# Reshaping a minibinder against a LeuA domain protein

The target is a bacterial 2-isopropylmalate synthase LeuA allosteric (dimerisation) domain-containing protein.

Target sequence: MRAGEDYPAADDLHLVDYKVRVVNTQAETAAKVRVVIDWHDASSGAYFGSVGVSENIIDASWLALVDAVEYKLLKETENK

Starting binder: SDDDDEALAAIFAELFKKAWEKLKPKLKKFVEDFRKKNAKSGDDDGDDDDDDEFVKALRKLLKELKPEFREIFSKAI

This is the structural model for those sequences.
């Protein structure tokens, strides 16, 4: 049976949920924003989450995106 | 207020989805191009070196994509 060779690719990841909340820090006067993103990996059927924290919601969203992309693309190179 | 927070989160979720759909094919092409290069090259046999180059190339691509990601949000705001 020939299943297509599924290379790990970012297009296997689908956005399931996007959540934002403000988080307080006692040591600072400026609040931080936490973005939590839930993903579905179509190649494995698994769900996983990623997170980014920054003073800026755009940067927090970017950090969460990078977190998910690195997790997906680097885990097959992971040594077990 | 709380209603404004929910509406703002929904706006950013939609912008994030748009940004992801735009970046996703570039990341797919990156992986395909990287593997095609490795498959064609007969002189690249070091497995550890290949992993380091993939990580470096991925990080370089992400660094190049970050401004495009930010621009989608900036134009919507």
């Amino acid at each position: 049976m020939r299943a297509g060779e599924d290379y790990p690719a970012a297009d296997d990841l689908h956005l399931v949920d996007y959540k934002v909340r403000v988080v307080n820090t006692q040591a600072e006067t400026a609040a931080k924003v936490r973005v939590v993103i839930d993903w579905h990996d179509a190649s494995s059927g698994a769900y996983f989450g990623s997170v980014g924290v920054s003073e800026n919601i755009i940067d927090a969203s970017w950090l969460a995106l990078v977190d998910a992309v690195e997790y997906k693309l680097l885990k097959e190179t992971e040594n077990k | 207020s709380d209603d404004d927070d929910e509406a703002l989160a929904a706006i950013f979720a939609e912008l994030f989805k748009k940004a992801w759909e735009k970046l996703k094919p570039k990341l797919k092409k990156f992986v395909e191009d990287f593997r095609k290069k490795n498959a064609k090259s007969g002189d690249d046999d070091g497995d550890d070196d290949d992993d380091d180059e993939f990580v470096k190339a991925l990080r370089k691509l992400l660094k190049e994509l970050k401004p495009e990601f930010r621009e989608i949000f900036s134009k919507a705001i």

All structures here are computer models, and every effect on binding is predicted from them rather than measured.

## p.Phe16Leu + p.Arg59Asn + p.Phe69Met

These substitutions, placed in the starting binder, our first baseline, shift predicted binding unfavorably. Binder Leu16 loses phenylalanine's contacts with target Trp39, Ser61 and Leu65, and binder Met69 also misses the last two. Binder Asn59 gives up a salt bridge to target Glu70. Any of these losses could contribute.

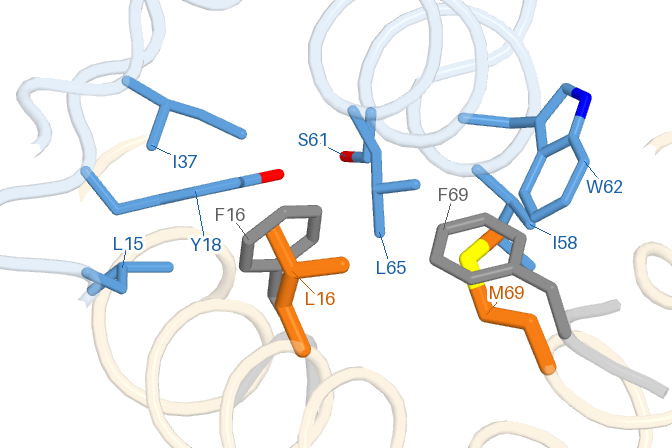
p.Phe16Leu and p.Phe69Met, with old side chains gray, new ones orange, and target residues, including Tyr18, Trp62 and Leu65, blue. Throughout, dashed lines are the polar contacts of just the one model drawn; a bond that most other predictions lack is treated as absent in the text.

## p.Phe54Leu + p.Leu65Val + p.Phe73Gln

Modelled binding deteriorates after this combination. Binder Leu54 keeps target Leu73 but loses Leu74, possibly weakening a hydrophobic patch. Binder position 65 still only grazes target Trp62, while position 73 now sets a polar amide against target Ile58.

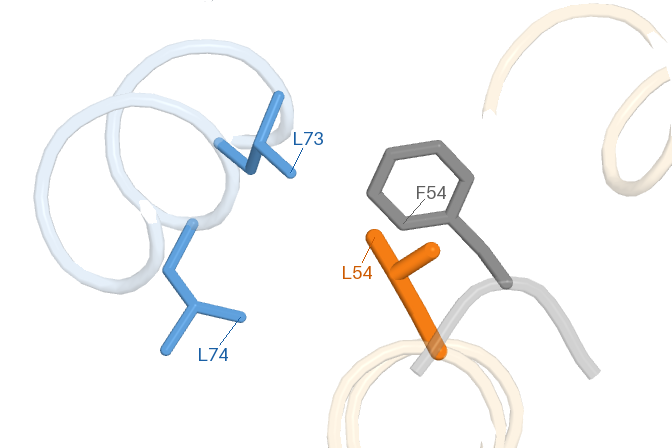
p.Phe54Leu beside target Leu73 and Leu74.

## p.Lys66Arg

Relative to the baseline, this mutant does essentially nothing to predicted binding. Arginine keeps lysine's contact with target Trp62 and adds a salt bridge to Asp59, without evident benefit. The baseline keeps lysine.

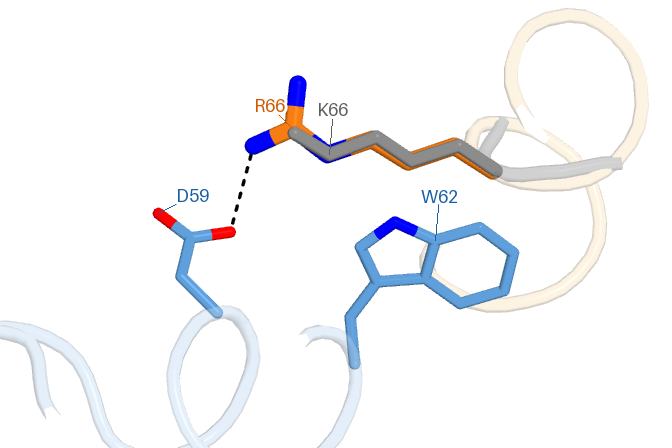
p.Lys66Arg with target Asp59 and Trp62.

## p.Phe16Tyr

Placing p.Phe16Tyr in the baseline moves computed binding in an unfavorable direction. The ring keeps its target neighbors, and its hydroxyl hydrogen-bonds to the backbone of target Ser61 and Leu65. Burying a polar group in this greasy pocket may cost more than those bonds repay. Binder Arg70 also loses its salt bridge to target Asp59.

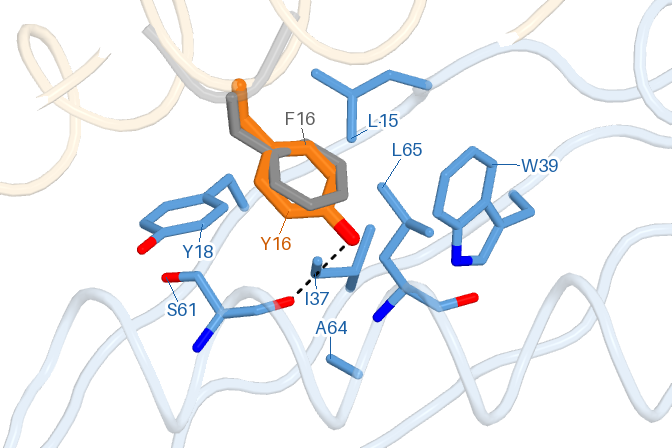
p.Phe16Tyr among target Ile37, Trp39, Ser61 and Leu65.

## p.Phe73Met

Predicted binding improves after p.Phe73Met, which joins the baseline. Methionine rests against target Ile58 as phenylalanine did, and binder Ala9 now reaches target Val20. A flexible hydrophobic chain may let the binder's helices settle more comfortably than a rigid ring does.

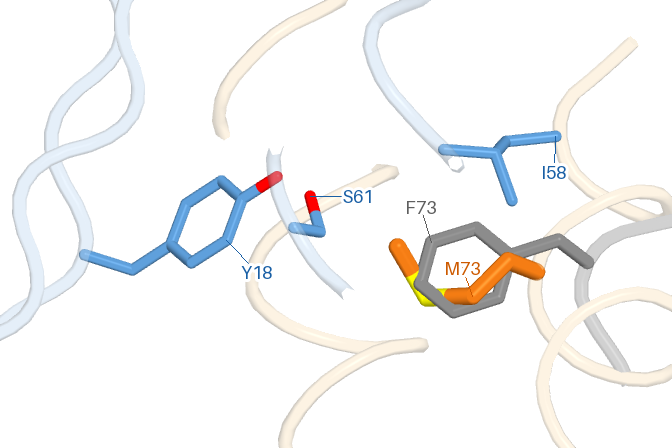
p.Phe73Met near target Tyr18, Ile58 and Ser61.

## p.Arg35Lys

This mutant makes little difference to expected binding and is not kept. Both side chains lie against target Tyr7, suggesting that either long, positively charged residue serves.

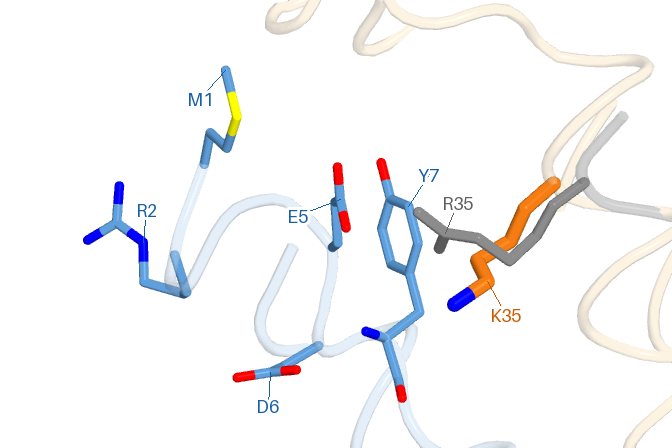
p.Arg35Lys with target Glu5, Asp6 and Tyr7.

## p.Ala13Ile + p.Ala39Asn + p.Phe69Glu

Together, these substitutions shift predicted binding sharply for the worse. The mutant cannot be placed reliably on the target, so its contacts are unknown. In the baseline, binder Ala13 touches target Tyr18, binder Ala39 has no steady partner, and binder Phe69 nestles among target Ile58, Ser61, Trp62 and Leu65. A charge in that largely nonpolar site is a plausible but unproven cause.

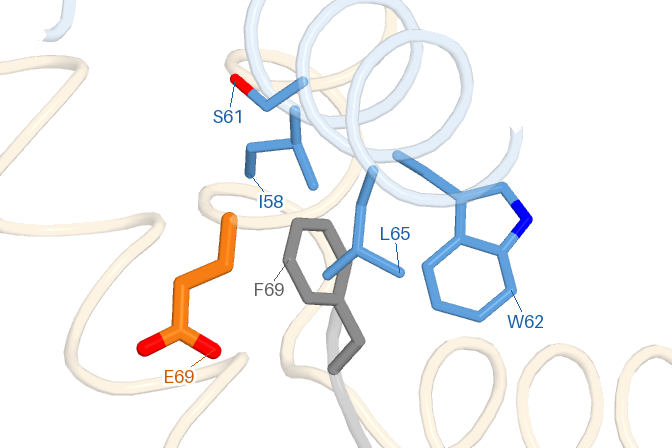
p.Phe69Glu laid onto the baseline's pose, beside target Ile58, Ser61, Trp62 and Leu65.

## p.Phe16Trp

Computed binding deteriorates severely after p.Phe16Trp. Tryptophan retains most of the pocket contacts but loses target Ser61, and outlying contacts with target Asp11 and Thr77 slip. Those changes hardly explain so large a drop, though the double ring may be too bulky to sit well.

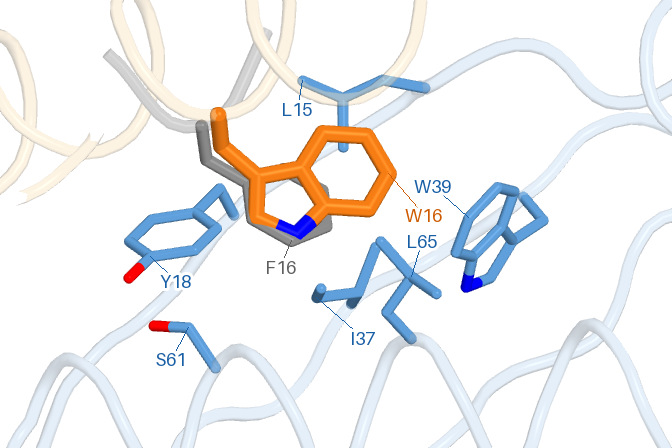
p.Phe16Trp among target Leu15, Tyr18, Ile37 and Trp39.

## p.Arg59Trp + p.Leu62Asn + p.Phe69Met

This mutant reduces predicted binding relative to the baseline. Binder Trp59 forfeits the salt bridge to target Glu70. Binder Asn62 hydrogen-bonds to target Trp62 but loses Val66, and binder Met69 loses target Ile58 and Leu65. Even binder Trp20, on the other helix, sheds its hydrogen bond to the backbone of target Leu13, so the damage may be distributed.

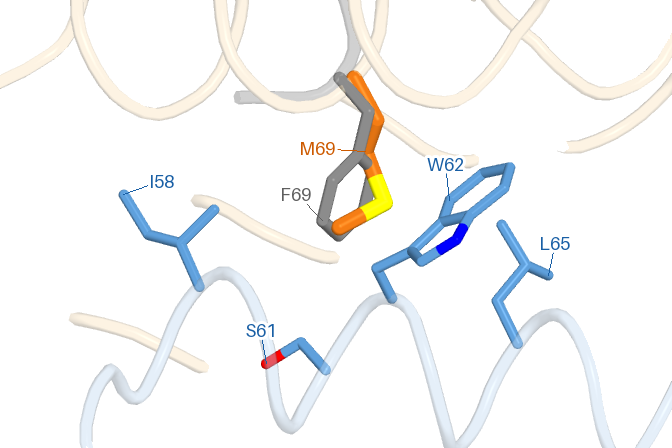
p.Phe69Met with target Ile58, Ser61, Trp62 and Leu65.

## p.Arg70Tyr

Placed in the baseline, p.Arg70Tyr leaves modelled binding where it was and is not adopted. Tyrosine keeps the contact with target Ile58 and replaces the salt bridge to Asp59 with packing and a hydrogen bond, apparently an even trade.

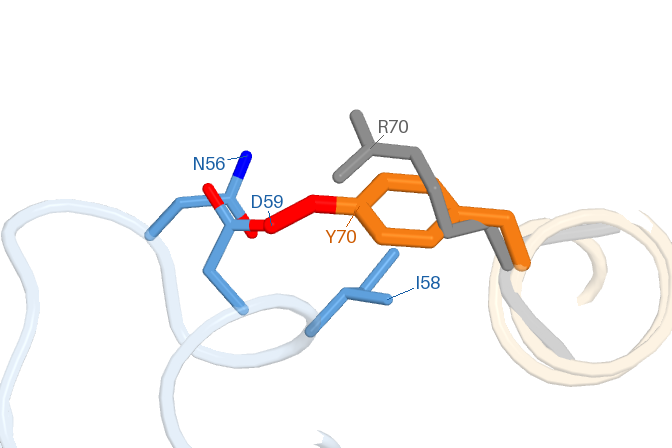
p.Arg70Tyr near target Asn56, Ile58 and Asp59.

## p.Ile77Leu

Expected binding remains comparable after p.Ile77Leu, and isoleucine stays. Either side chain at the binder's tip merely brushes target Ile58. Binder Ala9 loses touch with target Val20 at no apparent cost.

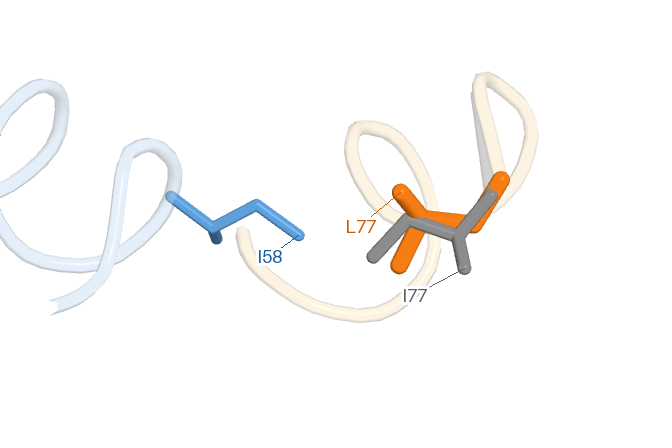
p.Ile77Leu beside target Ile58.

## p.Lys28Glu

This charge reversal does essentially nothing to predicted binding and is not kept. Glutamate touches target Ala9 and Asp11, replacing a salt bridge to the latter with neighboring negative charges. Binder Lys24 takes over the bridge, which may compensate.

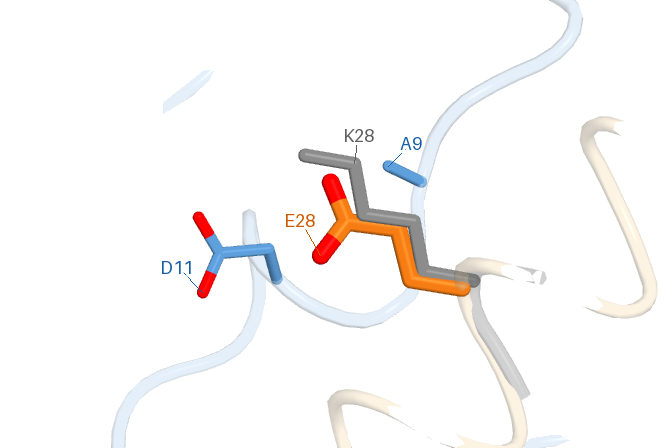
p.Lys28Glu with target Ala9 and Asp11.

## p.Ala13Met

Introducing p.Ala13Met leaves computed binding about level, so alanine remains. The longer chain reaches target Leu15 as well as Tyr18, perhaps offset by packing lost elsewhere against target Asp11 and Thr77.

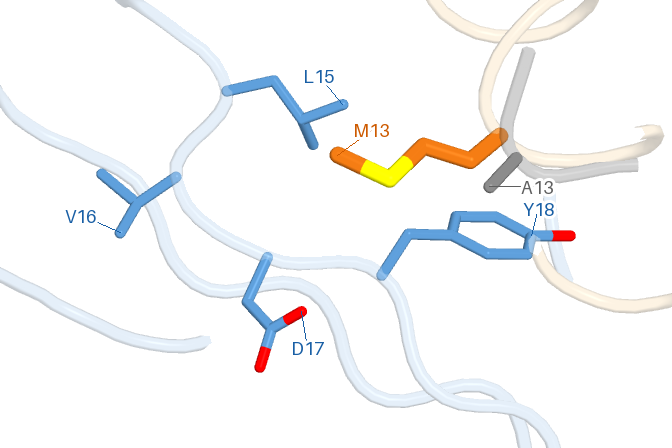
p.Ala13Met alongside target Leu15 and Tyr18.

## p.Ala9Leu + p.Phe69Val + p.Met73Tyr

Predicted binding deteriorates greatly after these substitutions. Binder Leu9 and Tyr73 preserve the contacts with target Val20 and Ile58, respectively, but binder Val69 reaches only target Trp62. Short, branched valine probably underfills the ring's site, although its effect is not isolated.

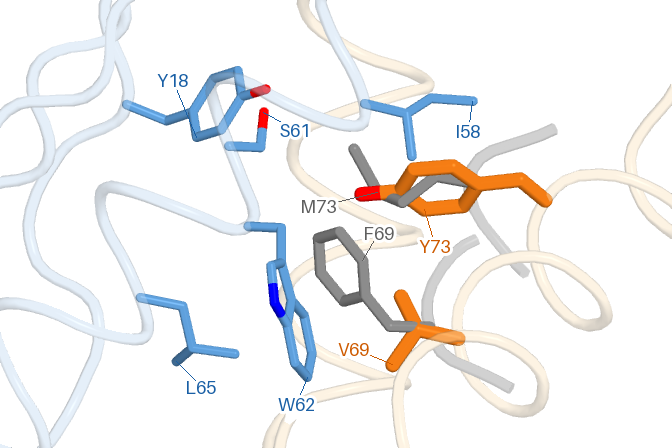
p.Phe69Val and p.Met73Tyr with target Tyr18, Ile58, Trp62 and Leu65.

## p.Phe69Gln

Compared with the baseline, this mutant reduces modelled binding. Glutamine still touches target Trp62 and hydrogen-bonds to the backbone of Ile58, but it no longer packs against that residue, Ser61 or Leu65. The polar bond seems a poor substitute for a broad aromatic surface.

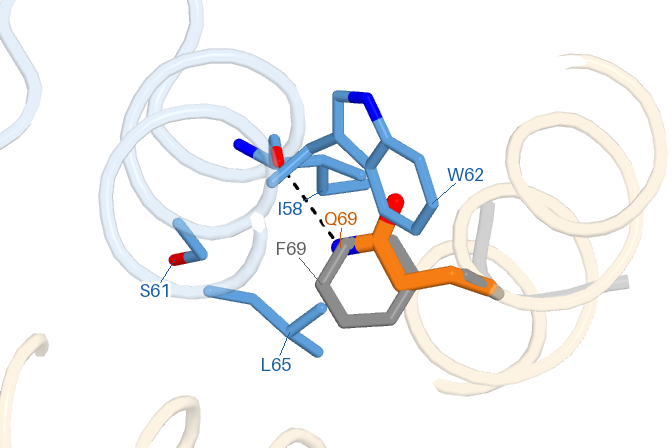
p.Phe69Gln among target Ile58, Ser61, Trp62 and Leu65.

## p.Ala9Ile + p.Asp50Glu + p.Lys66Arg

These substitutions shift predicted binding favorably, and all three enter the baseline. Binder Ile9 offers target Val20 a larger hydrophobic partner than alanine did. Binder position 50 still has no steady target contact, and position 66 stays against target Trp62. Since p.Lys66Arg alone was neutral in an earlier baseline, isoleucine is a tempting explanation, but no mutant tests it separately.

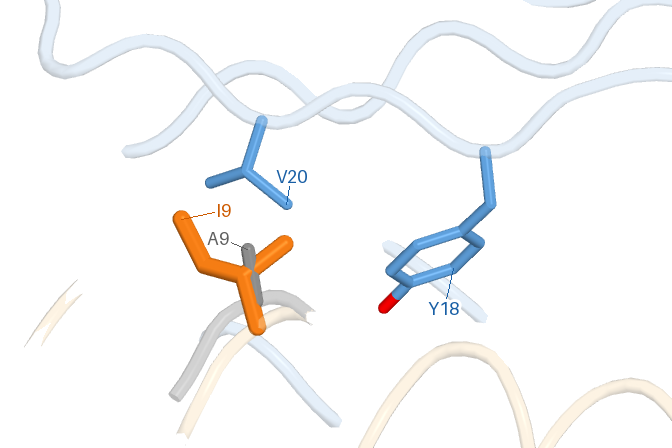
p.Ala9Ile beside target Tyr18 and Val20.

## p.Arg70Lys

Computed binding remains comparable after p.Arg70Lys, so arginine stays. Lysine reproduces both the packing against target Ile58 and the salt bridge to Asp59, consistent with its similar charge and reach.

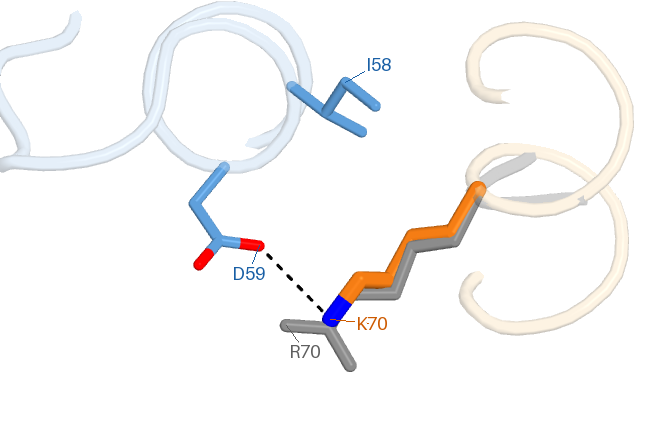
p.Arg70Lys with target Ile58 and Asp59.

## What the target wants

The best design carries p.Ala9Ile + p.Asp50Glu + p.Lys66Arg + p.Phe73Met and is predicted to bind better than the start.

Final binder: SDDDDEALIAIFAELFKKAWEKLKPKLKKFVEDFRKKNAKSGDDDGDDDEDDEFVKALRKLLKELRPEFREIMSKAI

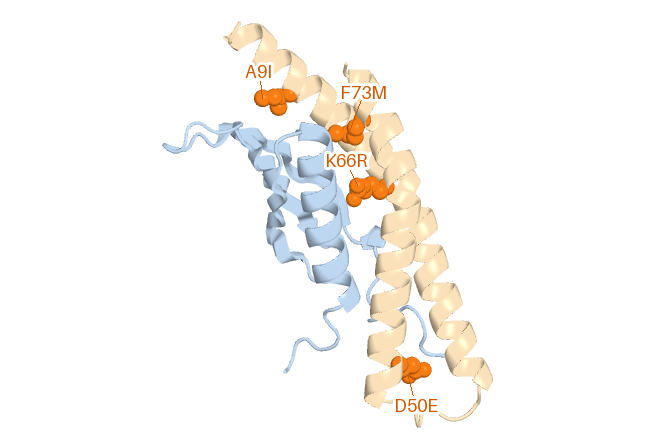
The final complex, with the target pale blue, the binder pale orange and the substituted side chains as orange spheres.

The predictions favor a hydrophobic face built around binder Phe16 and Phe69. The first fills a pocket lined by target Leu15, Tyr18, Ile37, Trp39, Ser61 and Leu65, where tyrosine fares worse and tryptophan much worse. The second covers target Ser61, Trp62 and Leu65, and every mutant replacing it fares worse, though only glutamine is tested alone. Binder Trp20, Phe54 and Leu62 extend this face, but their individual contributions are untested.

Toward one end, the models favor methionine at binder position 73 against target Ile58, and possibly isoleucine at position 9 against target Val20. Binder positions 28, 35, 66 and 70 tolerate the swaps tried, and an extra salt bridge is no guarantee of a gain. Above all, the predictions argue against shrinking the two central phenylalanines, enlarging the one at position 16, or making either more polar, even when that adds a hydrogen bond.